# Fitting a minibinder to an OmpR/PhoB-type domain protein

This site mixes greasy and charged chemistry. Aromatic rings and a methionine lie among acidic and basic side chains and loop backbone, so a binder has to cover nonpolar surface without stranding the polar groups beside it. The target is an OmpR/PhoB-type domain-containing protein from Chloroflexota, and the binder was a 68-residue minibinder. Nothing was measured at the bench: every structure and outcome here came from computational prediction.

Target sequence: MTDSIQTFYTKDNYLNSLSQSGINYSIIATNLDIEKINTDNSPQIYLIDCENLGDDYINQALDKCNVLKIPTLLLVTKPESYLNDMNFGDFIIMPPTNFELLARVKKLISKSDTSADPNLINIRGLSINKSTYEVTVYNQRIPLRFKEYEMLLLMATNIGKVYSREDLLSQIWGYDYFGGIRTVDVHIRRLRSKIEDGENIFIETVWNVGYRFKN

Starting binder: NSEEEEALEEEENRIAALIVEAGRRIAANGGRRITVTVQLRGKEPRTYSVTESQLGALLRLLLYQARQ

This is the structural model for those sequences.
Amino acid sequence: MTDSIQTFYTKDNYLNSLSQSGINYSIIATNLDIEKINTDNSPQIYLIDCENLGDDYINQALDKCNVLKIPTLLLVTKPESYLNDMNFGDFIIMPPTNFELLARVKKLISKSDTSADPNLINIRGLSINKSTYEVTVYNQRIPLRFKEYEMLLLMATNIGKVYSREDLLSQIWGYDYFGGIRTVDVHIRRLRSKIEDGENIFIETVWNVGYRFKN
Amino acid sequence: NSEEEEALEEEENRIAALIVEAGRRIAANGGRRITVTVQLRGKEPRTYSVTESQLGALLRLLLYQARQ
Repeated sequence: MTDSIQTFYTKDNYLNSLSQSGINYSIIATNLDIEKINTDNSPQIYLIDCENLGDDYINQALDKCNVLKIPTLLLVTKPESYLNDMNFGDFIIMPPTNFELLARVKKLISKSDTSADPNLINIRGLSINKSTYEVTVYNQRIPLRFKEYEMLLLMATNIGKVYSREDLLSQIWGYDYFGGIRTVDVHIRRLRSKIEDGENIFIETVWNVGYRFKN
Repeated sequence: NSEEEEALEEEENRIAALIVEAGRRIAANGGRRITVTVQLRGKEPRTYSVTESQLGALLRLLLYQARQ
């Protein structure tokens, strides 16, 4: 069984990141794992591997975890109807990156954050709340279209990185979008008109290259 | 630009606005869970009960369903 070692290595990569972070977690992947809920020391979070569980067992696991008030993260191959009840903390469409898995787990197990809320970006009066998707400038609500919000968030989380129009088009609209790169320019202009004034500039044009978020 | 791409983009805008408004309603409700009714294009209306911490998950679920 030479491939069994390689399989464990691949499977263990993202779980090892959780363990190395000092996070006490338990995985529910089988009906037998459901029976063990509440019989061991309580973990900080339950990861529910939905691939081989039926809807009834997923709901049983969630009910037990919710009674214990322990956060739950569903690991799903395809979002299906069991997600509609919103009786879980979060979900991830598999396979996750190590970054995504750890970030969502940390958010779920964290207590109230004070000044370093990982879901809040504040830069020179611009506030982006990643939990509620609310954007304000000097505490005034700024309604954004979804593509404007996605573009703002992408750039504001990667300050200083220059995105070509092609990069922004593919990342925000997708590889198969045929609407043209001018769509990017239109959305940048709309976004600037909503969040900038003559003295407070967030989005910088890098002439002949693209756009970047300026700190 | 195709009519279908525009319809999807407008639905995404409606979903994002709904999530932002849900966050405001949660704050006005003392941070407590609220109920949101959503009808995606071509689908039956569905009611969700959500907390602030679940808004991201709800957004991703609704976007996935809208793109189907």

Binder helix 1 lay along the target's Tyr133 and Phe146, while helix 2 and strand 2 met the region around Met86 and Phe91. Below, residues numbered up to 68 belong to the binder, and all higher numbers to the target. Each mutant was compared with the parent sequence, meaning the best design up to that point.

## 1. E9F+Q54I

Together, E9F and Q54I produced a large predicted loss. Glu9 in helix 1 had only grazed Trp173, while Gln54 in helix 2 had rested on Met86 and hydrogen-bonded to the backbone of Met86 and Phe88. The mutant could not be placed reliably on the target. An isoleucine side chain cannot form such bonds, which may have mattered, but neither swap was tested alone.

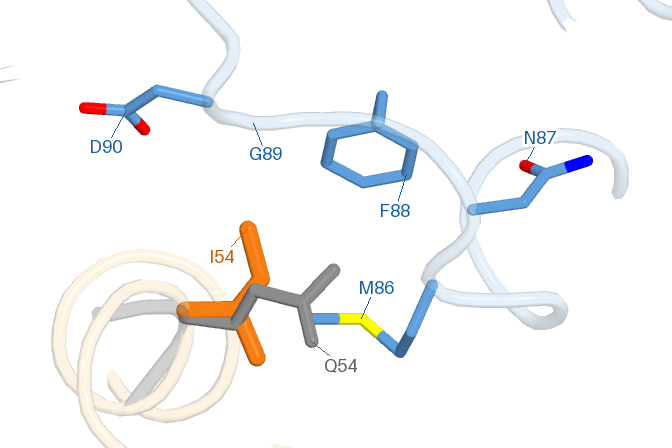
Q54I laid onto the parent's pose near Met86 and Phe88, with the old side chain gray, the new one orange and target residues blue. These views use one predicted model apiece and draw its polar contacts as dashes; the description keeps to bonds found in a majority of the models.

## 2. V20E

V20E left the prediction essentially unchanged, and the parent sequence stayed. Val20 in helix 1 had lain against Tyr133 and Glu134. The glutamate formed a salt bridge with Arg141 but sat close to the like-charged Glu134, and the binder's Arg24 lost its bridge to that residue. The benefits and costs probably cancelled.

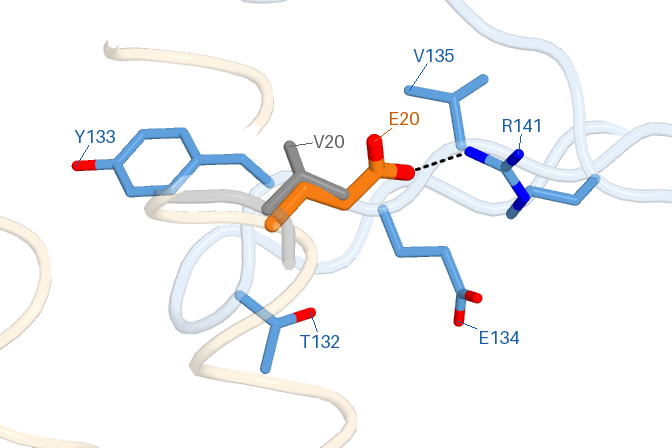
V20E beside the target's Tyr133, Glu134 and Arg141.

## 3. R24H+L61Y

The pair R24H+L61Y brought no appreciable predicted change and was not kept. Arg24 in helix 1 had bridged to Glu134 while crowding the positive Arg141, and histidine hydrogen-bonded to both instead. In helix 2, Tyr61 retained leucine's contacts with Leu83 and Phe91, reached Pro79, and hydrogen-bonded to Asn84 and the Glu80 backbone. The contacts do not explain why this richer network brought no benefit.

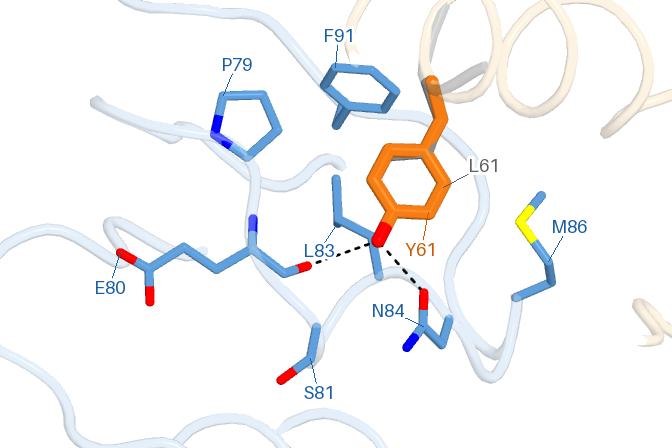
L61Y among the target's Pro79, Glu80, Leu83, Asn84 and Phe91.

## 4. G56P+A57N

With G56P+A57N came a predicted gain, and this mutant became the parent sequence. Both positions lie in helix 2. Gly56 had just brushed Tyr133, whereas proline settled against Ser131. Ala57 had touched Asp90 and Phe91, while asparagine lay against Phe88 and Phe91 and hydrogen-bonded to the Gly89 backbone.

Elsewhere, Arg33 bonded to the Asp85 backbone, and the backbones of Ser49 and Asn84 paired. The binder seemed better seated along this loop, though the mutant could not apportion credit between the swaps.

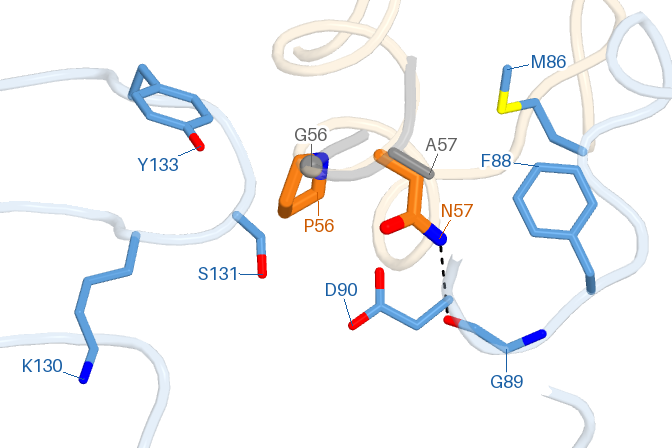
G56P and A57N near the target's Phe88, Gly89, Ser131 and Tyr133.

## 5. N57A

Reverting one swap with N57A gave a predicted loss, so Asn57 stayed. Alanine still touched Phe91, but the Phe88 contact and the Gly89 hydrogen bond disappeared, as did Arg33's bond to Asp85. This isolated a contribution from asparagine when Pro56 was present, probably because its amide could satisfy loop backbone.

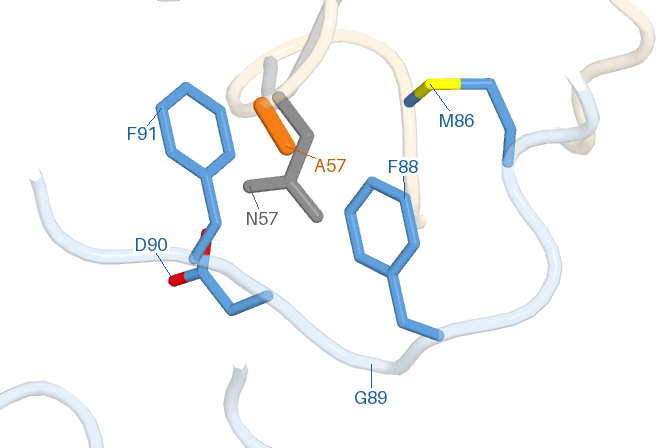
N57A next to the target's Phe88, Gly89 and Phe91.

## 6. A16L

A16L yielded a predicted gain and joined the parent sequence. From helix 1, alanine had reached only Phe146, whereas leucine spanned Tyr133, Phe146 and Tyr149. A larger aliphatic side chain likely filled the space among these rings better, enough to outweigh the contacts lost between Pro56 and Ser131 and between Leu59 and Phe146.

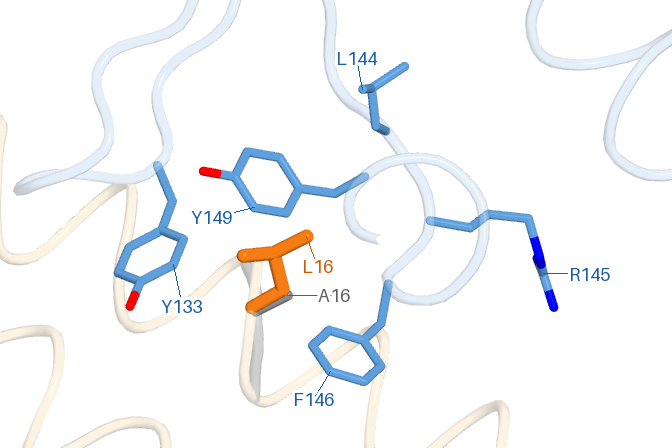
A16L among the target's Tyr133, Phe146 and Tyr149.

## 7. R60L

The predicted loss from R60L was large. Arg60 in helix 2 had formed a salt bridge with Asp90, bonded to the Phe91 backbone and lain against Phe91 and Arg104. Leucine made only glancing contact with Phe91, and the hydrogen bonds from Arg33, Arg46 and Ser49 also went. Removing the positive charge near Arg104 apparently could not compensate for losing this polar anchor.

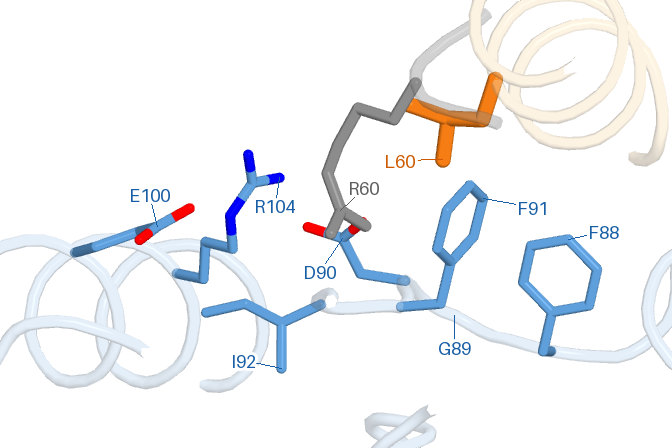
R60L facing the target's Asp90, Phe91 and Arg104.

## 8. L16H

L16H led to a predicted loss, leaving leucine in place. Histidine touched the same aromatic residues and even added a hydrogen bond to the Leu144 backbone, although Glu5 lost contact with Tyr177. One plausible reading is that shielding a polar ring from water among these aromatics cost more than the new bond repaid.

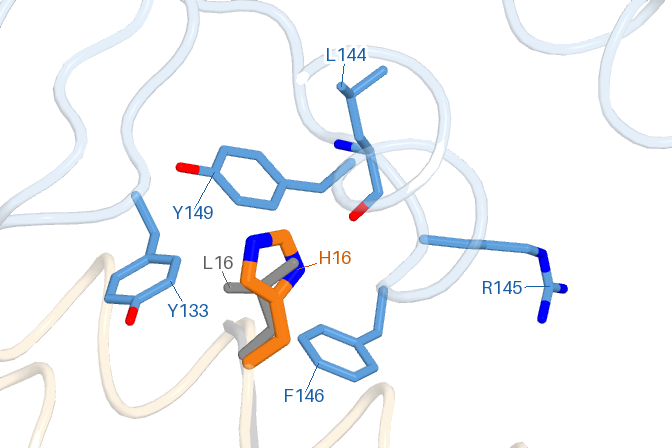
L16H beside the target's Tyr133, Leu144, Phe146 and Tyr149.

## 9. E9R

Reversing a charge with E9R caused a large predicted loss. In this parent sequence, Glu9 hydrogen-bonded to Trp173, but arginine found no lasting partner. The binder shifted: Glu12 left Phe146 and Lys147, and Ile19 and Val20 met Tyr138. Arginine cannot accept a hydrogen bond from the indole NH as glutamate can, which may have helped dislodge helix 1.

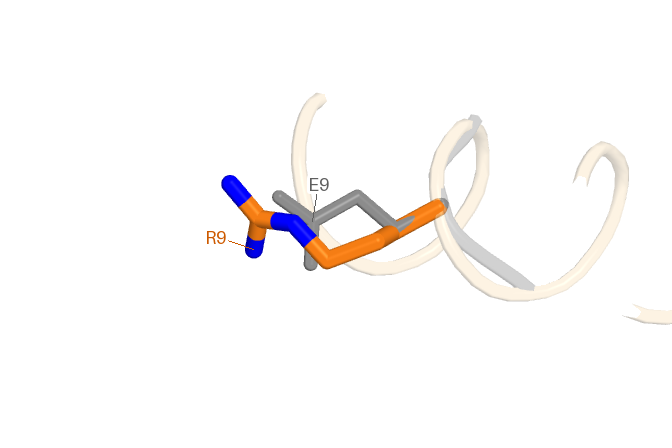
E9R with the old binder laid onto the new pose, where no target residue is close enough to be drawn.

## 10. Q54I+L55H

Combining Q54I with L55H resulted in a large predicted loss. In helix 2, Gln54 had touched Met86 and bonded to its backbone, and Leu55 had leaned on Thr132. No dependable binding arrangement emerged for the mutant. Q54I had now appeared in both mutants that could not be placed, making it suspect, but a second swap accompanied it each time.

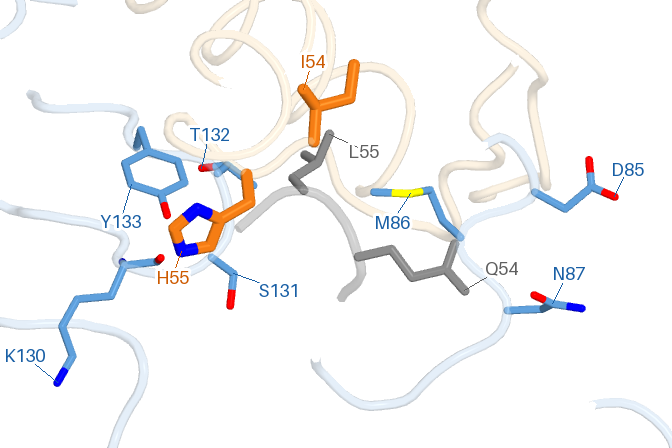
Q54I and L55H laid onto the parent's pose near the target's Met86 and Thr132.

## 11. L55P

On its own, L55P gave a large predicted loss. Proline failed to hold leucine's contact with Thr132, and the hydrogen bonds from Arg33, Arg46 and Ser49 to the target backbone vanished. Shorter reach or a distorted helix 2 could be responsible. Having proline at neighbouring position 56 did not make it suitable here.

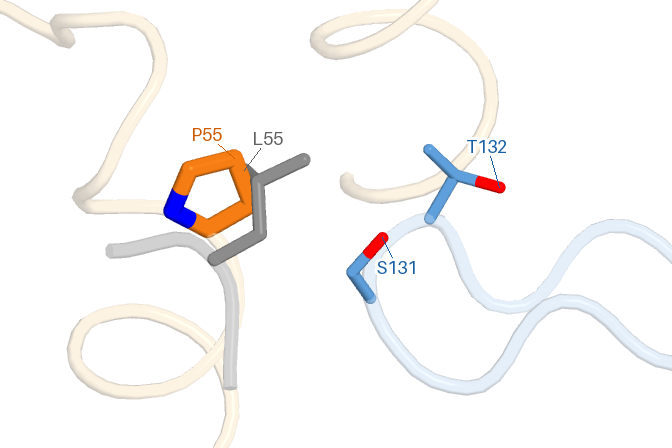
L55P beside the target's Ser131 and Thr132.

## 12. L16P

For L16P, the outcome was a large predicted loss. Of leucine's aromatic partners, proline kept only Phe146. Glu12 also came away from Phe146, and Ile19 from Tyr133. Proline lacks the backbone NH needed within a helix, so it probably disturbed helix 1 as well as underfilling the site.

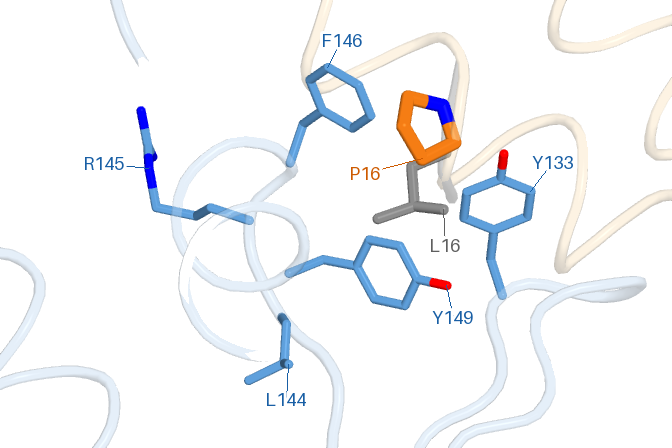
L16P near the target's Tyr133, Phe146 and Tyr149.

## 13. L59M

Swapping in methionine with L59M delivered a predicted gain, and the parent sequence took it on. Leu59 in helix 2 had been touching only Tyr133, while methionine reached Phe146 as well. Its longer, flexible chain probably fitted better between the rings. Nearby contacts adjusted, with Pro56 moving from Tyr133 to Ser131 and Leu16 giving up Tyr149.

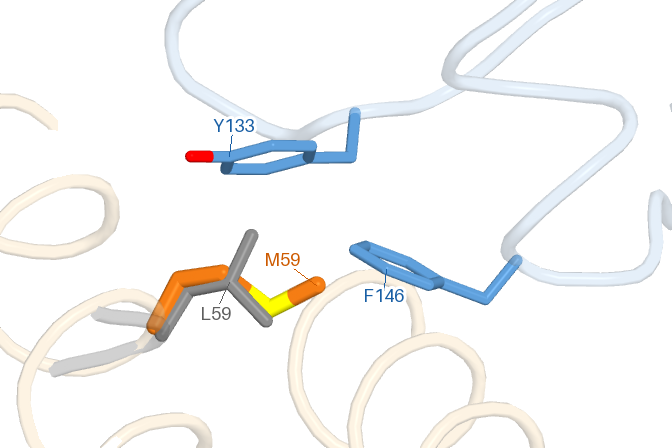
L59M with the target's Tyr133 and Phe146.

## 14. L16V+L58Y

A large predicted loss followed L16V+L58Y. Valine kept Phe146 but no longer reached Tyr133. In helix 2, Leu58 had rested on Met86, whereas tyrosine met Asn84 instead. Tyr48 also lost Met86, and the Arg33 and Ser49 hydrogen bonds broke, although Gln54 gained one to the Phe88 backbone. Both nonpolar patches were disturbed, so neither swap could be singled out.

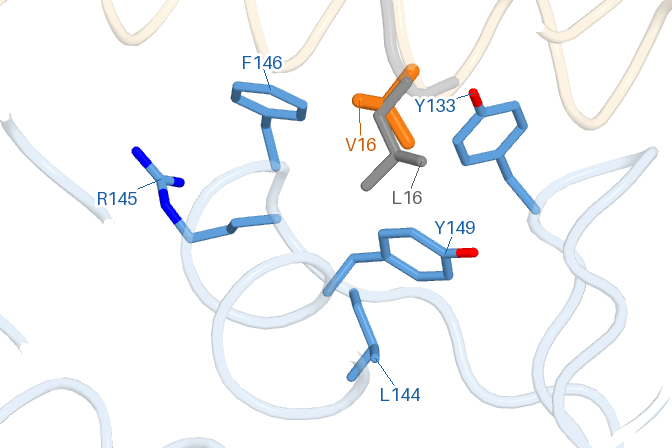
L16V near the target's Tyr133, Phe146 and Tyr149.

## 15. R60K

R60K made no real difference to the prediction, and arginine was retained. Lysine preserved the Asp90 salt bridge, the Phe91 contact and the bond to its backbone. It no longer touched Arg104, though their charges remained close. Taken with R60L, this suggested that a long, positively charged hydrogen-bond donor mattered more than arginine itself.

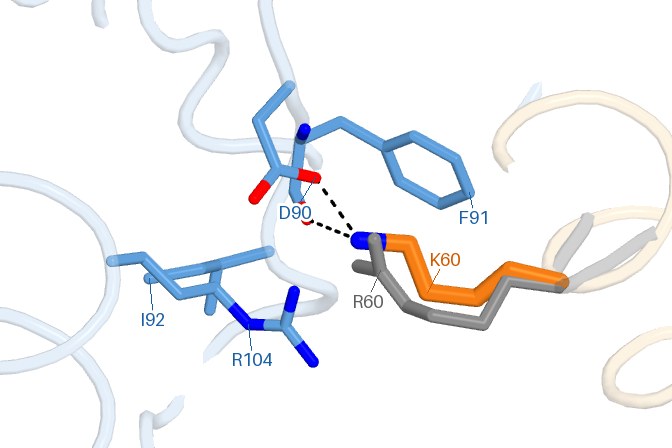
R60K facing the target's Asp90, Phe91 and Arg104.

## The resulting design

The best design carried A16L+G56P+A57N+L59M. It showed a large predicted gain over the start, with a confidently modelled interface.

Final binder: NSEEEEALEEEENRILALIVEAGRRIAANGGRRITVTVQLRGKEPRTYSVTESQLPNLMRLLLYQARQ

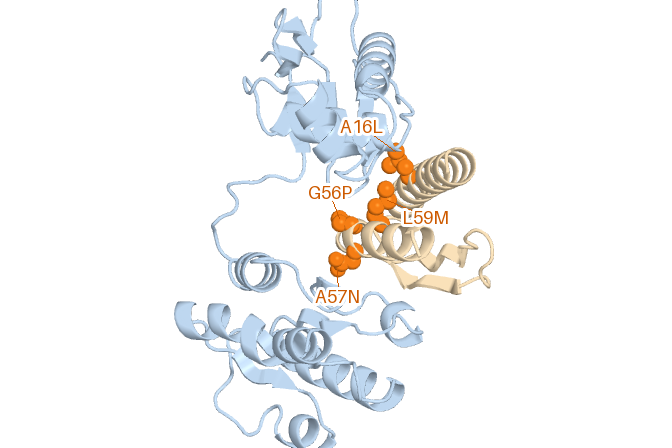
The final complex, with the target pale blue, the binder pale orange and side chains that differ from the start as orange spheres.

## What this target wants from a binder

The predictions favored sizeable, nonpolar side chains against Tyr133 and Phe146, specifically leucine at binder position 16 and methionine at 59. Alanine, histidine and proline all fared worse than leucine at 16.

Around Gly89, Asp90 and Phe91, they favored polar anchors: asparagine at 57, alongside Pro56, and arginine or lysine at 60. They also supported keeping Glu9 by Trp173 and Leu55 on Thr132. Gln54 and Leu58 at Met86 looked worth preserving, though that evidence came only from paired swaps. Positions 20, 24 and 61 tolerated the changes tried without a predicted gain.

The predictions argued against arginine at 9, proline at 16 or 55, and leucine at 60. Extra hydrogen bonds alone did not guarantee a predicted gain, since each side chain apparently also had to suit the surface around it.